Designing a minibinder against an archaeal mannose-6-phosphate isomerase domain protein

The target is a mannose-6-phosphate isomerase type II C-terminal domain-containing protein from a Candidatus Bathyarchaeota archaeon, and the sequence used may be just one domain of it. The binding site is a largely hydrophobic stretch of beta strands bordered by loops.

Target sequence: MEPPNRVNKMKKVDKPWGYEEILLESSACLVKRLVLKDETSLHYHSVRNEVLIPVNGEGLIMLDGNVLSLVPFTPIYVKRGVKHKIVPKEFLEIIEVSDSSIDDVVRISDKHKRTTTQESACNSLGHYTF

Starting binder, 86 residues: EEEEEEEEEEEEEEEEEREDALPFMVHAAAALLMLGGEGEEEFRGIFKNLVEDFGLEFEDEEEMEEFFDRVMREARELLEELKKRQ

Backbone model:
């Protein structure tokens, strides 16, 4: 019997905008599948660089002051420190490849009223906004 | 010769850029293969865009195809290792 471990616990994580699912984790990268039905916060990552690959659905990304359409299978490289927000039209599925598993999100503004990851975890059940 | 020295320095920079991009490409390819269907064909379009996004340069199409083959090989190896764990 395989004991519970952190990988299984991180396999699917609910968010106010949808959920994320860990697909792969190695010493080099963390790969998530994001399913979005509402906008994310406007945020940046203090450590991680990422590649975002839209695979299904429609939406926009606000990236460093520019608004871009998310085109299926057209990747977007988001360097650390670059502000971004993802806004689905109705539904989006995105593959996110990050070069670190560190939780380093710095939120600037958030429709869902989260300010940090720790604060969000403390309030996630009582303070969701959609 | 100065032209030969410039070519060596450019080749070293190009190799470093490819090695920096490699983990992202390998893991993106692996993820698409996990999603099923024609993951390799879908990744080929992504690969060309990532080459542009990371600023990678190749001497010719053969060199670029060799890098693509390396990415796909490493992606499949990653998936095989993960399947053994599941």
């Amino acid at each position: 019997m395989e004991p519970p471990n952190r990988v299984n616990k991180m396999k699917k994580v609910d968010k106010p905008w949808g959920y994320e699912e860990i697909l792969l984790e190695s010493s080099a990268c963390l790969v998530k599948r994001l399913v979005l039905k509402d906008e994310t916060s406007l945020h940046y990552h203090s450590v991680r660089n990422e590649v975002l690959i839209p695979v299904n659905g429609e939406g926009l990304i606000m990236l460093d002051g520019n608004v871009l359409s998310l085109v299926p299978f057209t990747p977007i490289y988001v360097k650390r420190g670059v502000k971004h927000k993802i806004v689905p039209k109705e539904f989006l599925e995105i593959i996110e490849v990050s070069d670190s598993s560190i939780d380093d999100v710095v939120r600037i503004s958030d429709k869902h009223k989260r300010t940090t990851t720790q604060e969000s975890a403390c309030n996630s059940l009582g303070h969701y906004t959609f | 010769e100065e032209e030969e020295e410039e070519e060596e320095e450019e080749e070293e920079e190009e190799e470093e850029e490819r090695e920096d991009a490699l983990p992202f490409m390998v893991h993106a390819a692996a993820a698409l293969l996990m999603l099923g269907g024609e993951g390799e064909e879908e990744f080929r379009g992504i690969f060309k865009n990532l080459v542009e996004d990371f600023g990678l340069e190749f001497e010719d199409e053969e060199e670029m195809e060799e890098f693509f083959d390396r990415v796909m090989r490493e992606a499949r190896e990653l998936l095989e290792e993960l399947k053994k764990r599941q």

The target's strands present Leu23, Leu24, Val31, Val51, Ile53, Val55, Tyr77, Ile95 and Val97, while its loops add Ser26, Cys29, Phe73 and Pro75. The binder meets them with Phe24, His27, Met34 and Leu35 from its first helix, Glu42, Ile46, Asn49, Leu50 and Phe54 from its second, and Leu82 from its third.

All structures and binding outcomes here are computed predictions, and none comes from an assay. Each variant makes one substitution in the baseline, meaning the best design so far, and is compared with it.

The first variant changes binder Ala28 to Leu in the first helix, where the alanine only grazes target Ile53 and Val97. This is expected to hurt binding badly, and the variant has no reliable docked structure. Although leucine suits such nonpolar neighbours chemically, the space is probably too shallow for it, so it may hold the helix away from the strands.

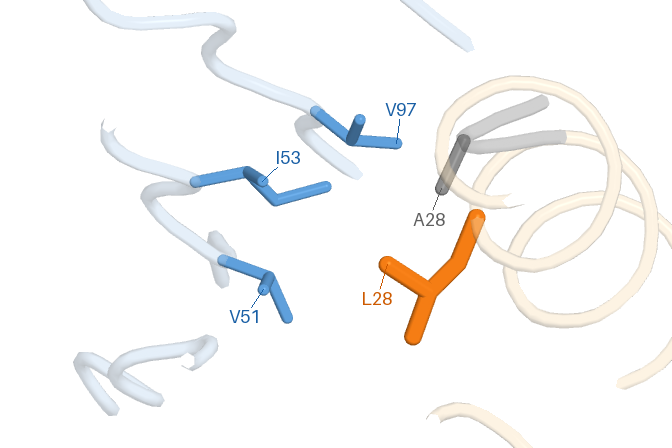
Binder Ala28 to Leu near target Val51, Ile53 and Val97, with the old side chain gray, the new one orange and target residues blue. The close-ups each come from a single predicted structure, whose polar contacts are dashed; only those that persist from model to model count as bonds in the text.

Two residues along, binder Ala30 to Asn replaces a methyl group in light contact with target Leu24. The substitution is expected to hurt severely, and the binder can no longer be placed with confidence. An amide is larger and needs hydrogen-bond partners that a leucine side chain cannot supply. Asparagine also favors a helix less than alanine does.

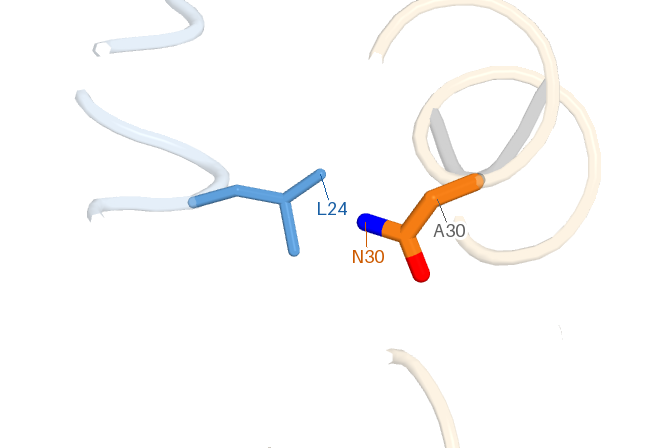
Binder Ala30 to Asn, overlaid on the baseline pose, beside target Leu24.

Binder Leu32, also in the first helix, brushes target Val55 and Phe73. Changing Leu32 to Met is expected to hurt a great deal. The methionine actually packs more fully against both residues, so the contacts do not explain the loss. Its longer, more flexible chain may cost more to hold in place, or fit the binder's own helices less well.

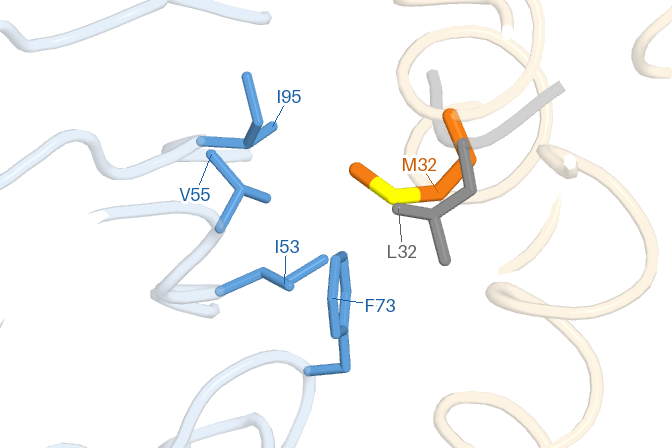
Binder Leu32 to Met among target Ile53, Val55, Phe73 and Ile95.

Binder Ala31 to Leu enlarges a first-helix residue that lightly touches target Leu23, Leu24, Val31 and Ile95. It is expected to hurt heavily, leaving no dependable binding arrangement. With target side chains all around it, the alanine probably marks a point of close approach, where a branched side chain has nowhere to go.

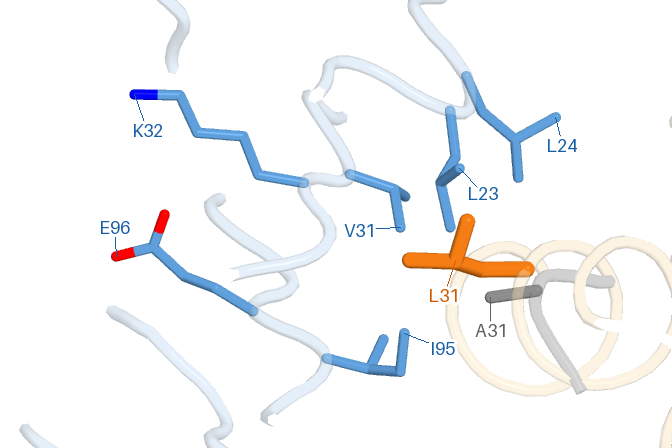
Binder Ala31 to Leu, overlaid on the baseline pose, with target Leu23, Leu24, Val31 and Ile95 around it.

At the binder's C-terminus, Gln86 to Phe alters a loop residue that has no lasting contact with the target. The change is expected to hurt sharply, and the modelled complex becomes uncertain. No lost contact accounts for this. An exposed aromatic ring might favor competing arrangements, but that is a guess.

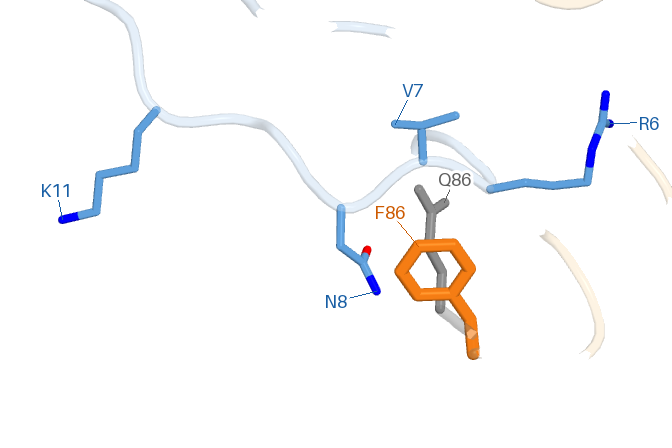
Binder Gln86 to Phe with target Arg6, Val7, Asn8 and Lys11.

In the third helix, binder Leu78 just reaches target Leu24. Shortening Leu78 to Val is expected to hurt by a wide margin. The valine keeps the same faint contact, so the cause may lie within the binder. Valine fills less space and branches next to the backbone, which could loosen the packing between helices.

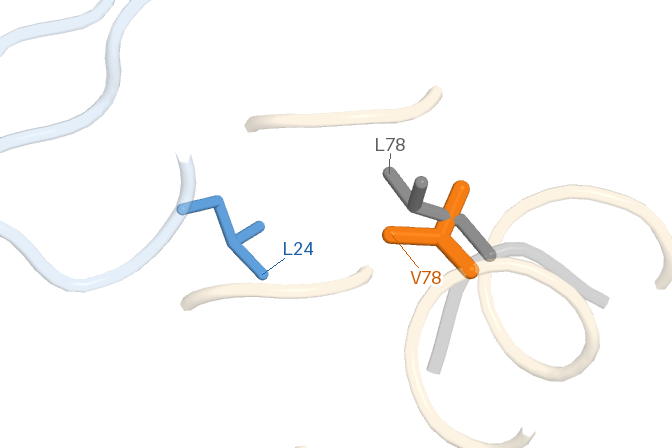
Binder Leu78 to Val beside target Leu24.

Binder Asn49 to Thr changes a second-helix residue that rests against target Pro75. Predicted binding is essentially unchanged, and the baseline keeps its asparagine. Threonine also rests on Pro75, and binder His27 picks up a contact with target Leu24, to no evident benefit. The contact with the proline apparently needs nothing specific to the amide.

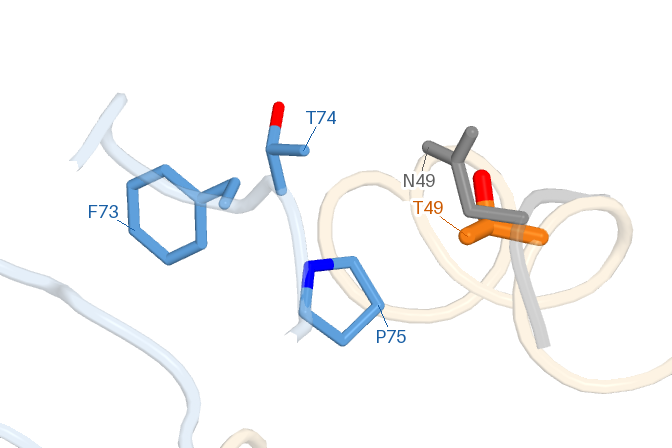
Binder Asn49 to Thr next to target Phe73, Thr74 and Pro75.

Binder His27, in the first helix, forms a hydrogen bond with target Ser26 and lies against Cys29 and Val31. Replacing His27 with Tyr is expected to hurt greatly, and no trustworthy docking emerges. Tyrosine remains aromatic, but it is longer and carries its polar group much farther out. It probably cannot reproduce the bond to Ser26 while fitting the same space.

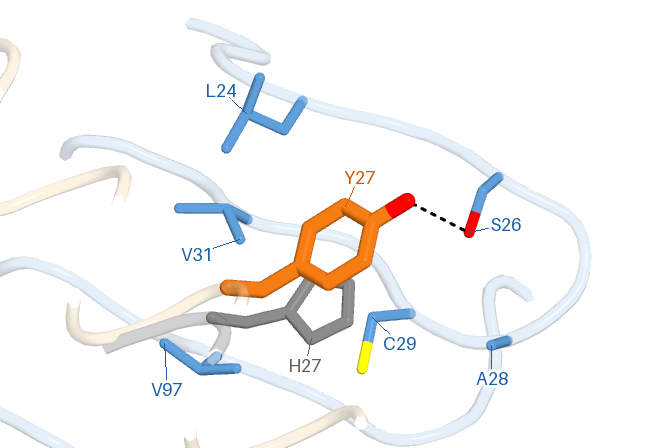
Binder His27 to Tyr with target Ser26, Cys29, Val31 and their neighbours.

In the second helix, binder Glu42 lies against target Phe73. Changing Glu42 to Asp is expected to hurt, though more moderately. Aspartate still meets the ring, and binder His27 gains a contact with target Leu24. The shorter side chain probably offers Phe73 less nonpolar surface and brings the charge closer to it, besides being a poorer helix former.

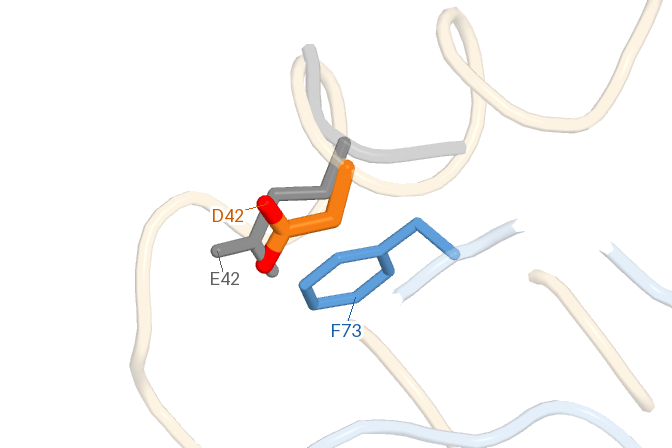
Binder Glu42 to Asp against target Phe73.

The next variant takes the same residue, with its contact to target Phe73, from Glu42 to Pro. This is also expected to hurt. Proline keeps the contact, so removing the charge is not enough to improve it. Both replacements have less reach than glutamate and are less suited to the body of a helix, and either property could explain the pair of results.

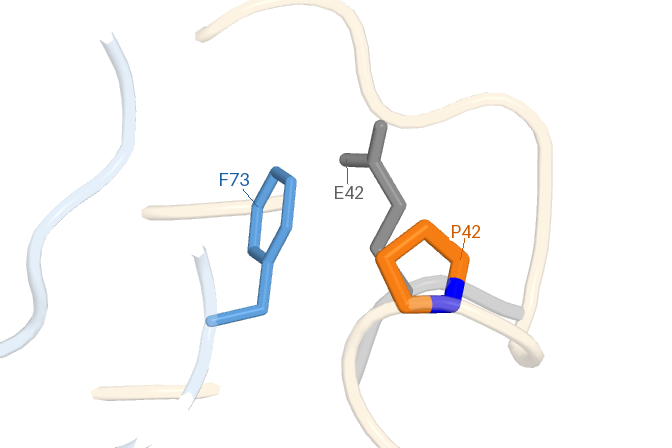
Binder Glu42 to Pro against target Phe73.

Binder Phe24 spreads from the first helix across target Asn49, Glu50, Val51, Val97, Ser98 and Asp99. Enlarging Phe24 to Trp is expected to hurt substantially. The indole retains all those neighbours and reaches target Tyr77 too. A wider footprint is evidently no guarantee of a better fit, and the larger ring may crowd the site or shift the helix.

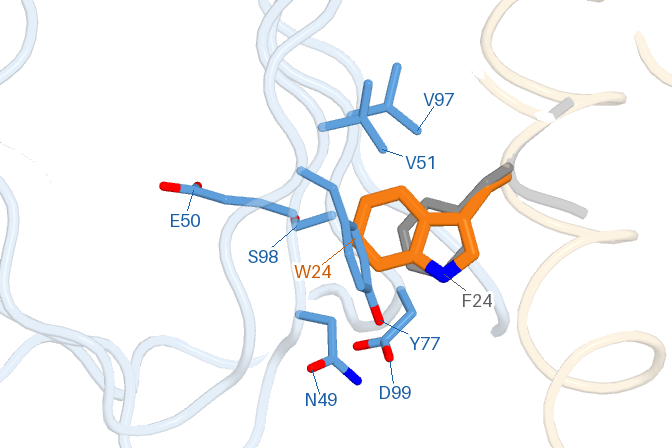
Binder Phe24 to Trp among target Asn49, Glu50, Val51, Tyr77, Val97, Ser98 and Asp99.

Binder Leu50 to Ala trims a second-helix side chain that sits on target Val51 and Pro75. The substitution is expected to hurt badly, with no convincing placement of the binder. A methyl group probably cannot span the gap that leucine fills, leaving a hydrophobic patch uncovered and the second helix poorly anchored.

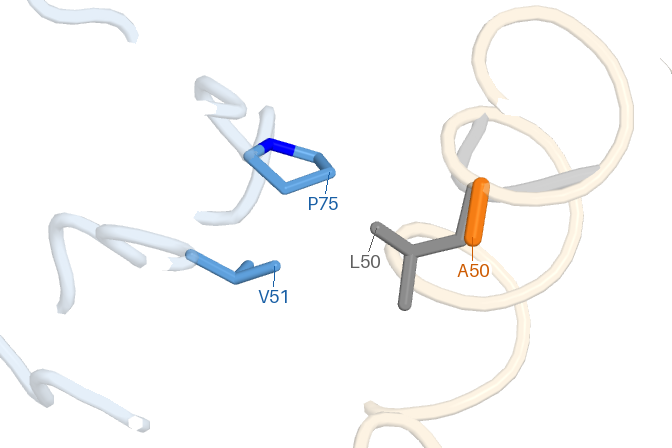
Binder Leu50 to Ala, overlaid on the baseline pose, near target Val51 and Pro75.

Back in the first helix, binder Ala30 to Ser adds a hydroxyl to the residue that grazes target Leu24. It is expected to hurt severely, and the docking is again unresolved. Serine is only slightly larger than alanine, so bulk alone is an unlikely explanation. Taken with asparagine, it suggests that this position needs a nonpolar residue, a strong helix former, or both.

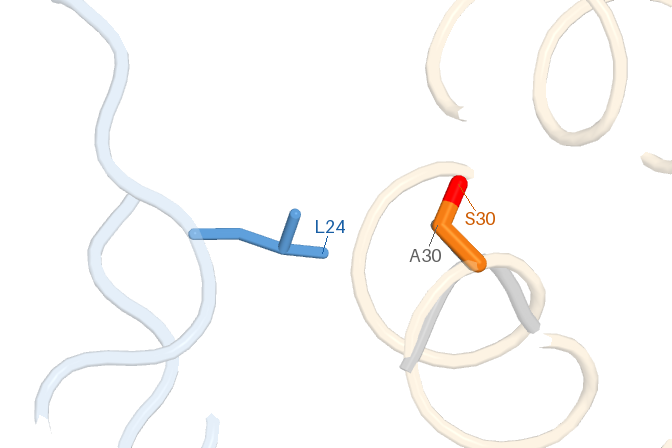
Binder Ala30 to Ser beside target Leu24.

Near the end of the third helix, binder Leu82 packs against target Leu24. Changing Leu82 to His is expected to help, and this variant becomes the baseline. Histidine packs against the same leucine, so no new partner explains the gain. At the margin of the interface, a flat, partly polar ring may cover the leucine while tolerating water on its other side.

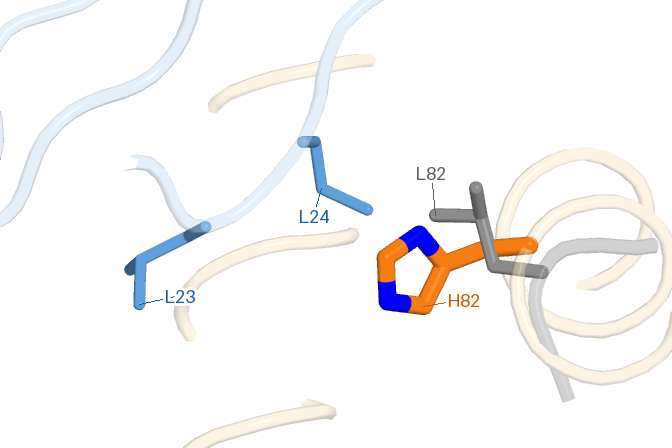
Binder Leu82 to His next to target Leu23 and Leu24.

With His82 in place, binder Ile46 to Val removes one carbon from a second-helix residue that contacts target Ile53, Phe73 and Pro75. This is expected to help, and Val46 joins His82 in the baseline. Valine keeps all the same partners. It preserves the branched, hydrophobic character they suit, and its smaller size may let the helix settle more comfortably against the loop.

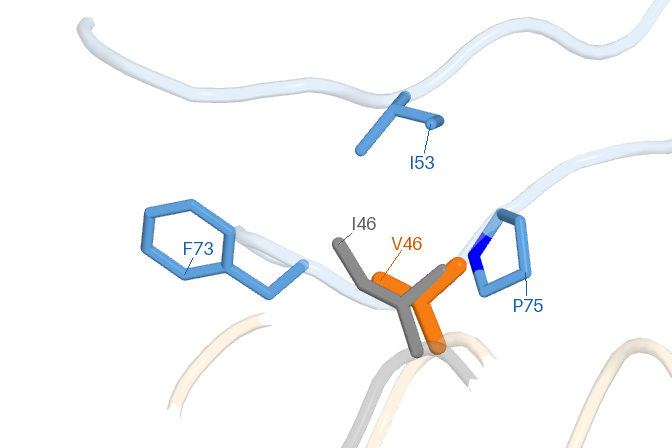
Binder Ile46 to Val among target Ile53, Phe73 and Pro75.

In this baseline, binder Leu32 packs against target Phe73. Changing Leu32 to Tyr is expected to hurt considerably, and the model loses any well-defined binding mode. A rigid ring tipped with a hydroxyl is probably hard to accommodate in this nonpolar space. Since methionine also fares poorly here, leucine's compact, branched shape seems to matter beyond simple hydrophobicity.

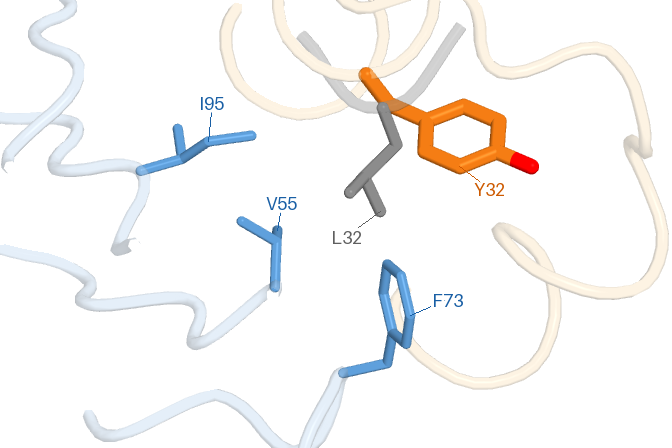
Binder Leu32 to Tyr near target Val55, Phe73 and Ile95.

Binder Phe24 to Leu removes the ring that covers target Asn49, Glu50, Val51, Val97, Ser98 and Asp99. The substitution is expected to make little difference, and the baseline keeps phenylalanine. Leucine lets go of Asn49 and Glu50 but holds the rest, including both valines. Together with the tryptophan result, this suggests that the position needs a hydrophobic group of limited size, which need not be aromatic.

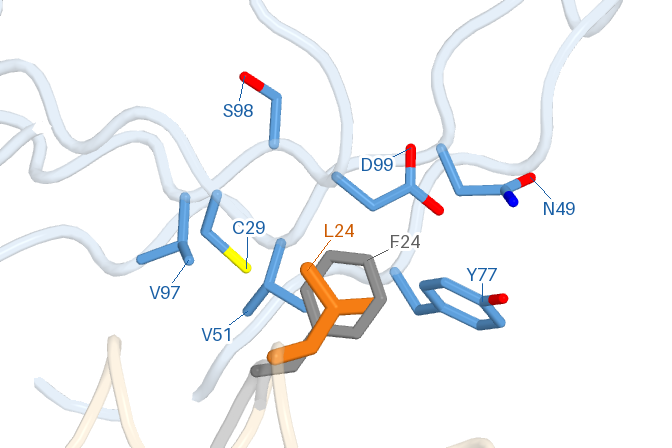
Binder Phe24 to Leu with target Asn49, Val51, Val97, Ser98, Asp99 and nearby residues.

The best design overall carries Leu82 to His and Ile46 to Val. Together they are expected to help greatly relative to the start, and the interface is modelled with confidence.

Final binder sequence: EEEEEEEEEEEEEEEEEREDALPFMVHAAAALLMLGGEGEEEFRGVFKNLVEDFGLEFEDEEEMEEFFDRVMREARELLEEHKKRQ

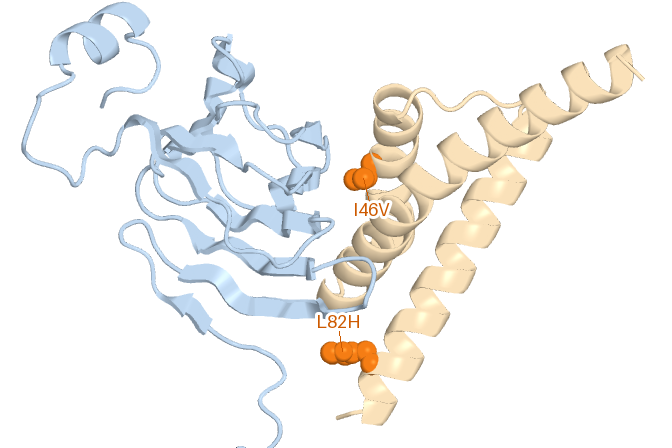
The final complex, with the target pale blue, the binder pale orange and the side chains that differ from the start as orange spheres.

The predictions favor a binder that covers this target's hydrophobic strands with closely fitted side chains of modest size. On the first helix, that means Phe or Leu at position 24 over target Val51 and Val97, His27 bonded to target Ser26, Leu32 against target Phe73, and alanines at 28, 30 and 31. Binder Met34 covers target Leu23 and Leu24, and binder Leu35 covers target Val55 and Ile95, though neither is varied here.

On the second helix, the predictions favor Glu42 and Val46 against target Phe73, and the full bulk of Leu50 against target Val51 and Pro75. Binder position 49 accepts Asn or Thr, while binder Asp53 and Phe54, both untested, meet target Tyr77. The third helix does best with Leu78 retained and His82 against target Leu24.

The predictions argue against leucine at binder positions 28 and 31, polar groups at 30, larger rings at 24 and 27, Met or Tyr at 32, Asp or Pro at 42, smaller residues at 50 and 78, and phenylalanine at the C-terminus. Extra contacts are a poor guide on this surface, since both predicted gains come from side chains that keep their existing partners.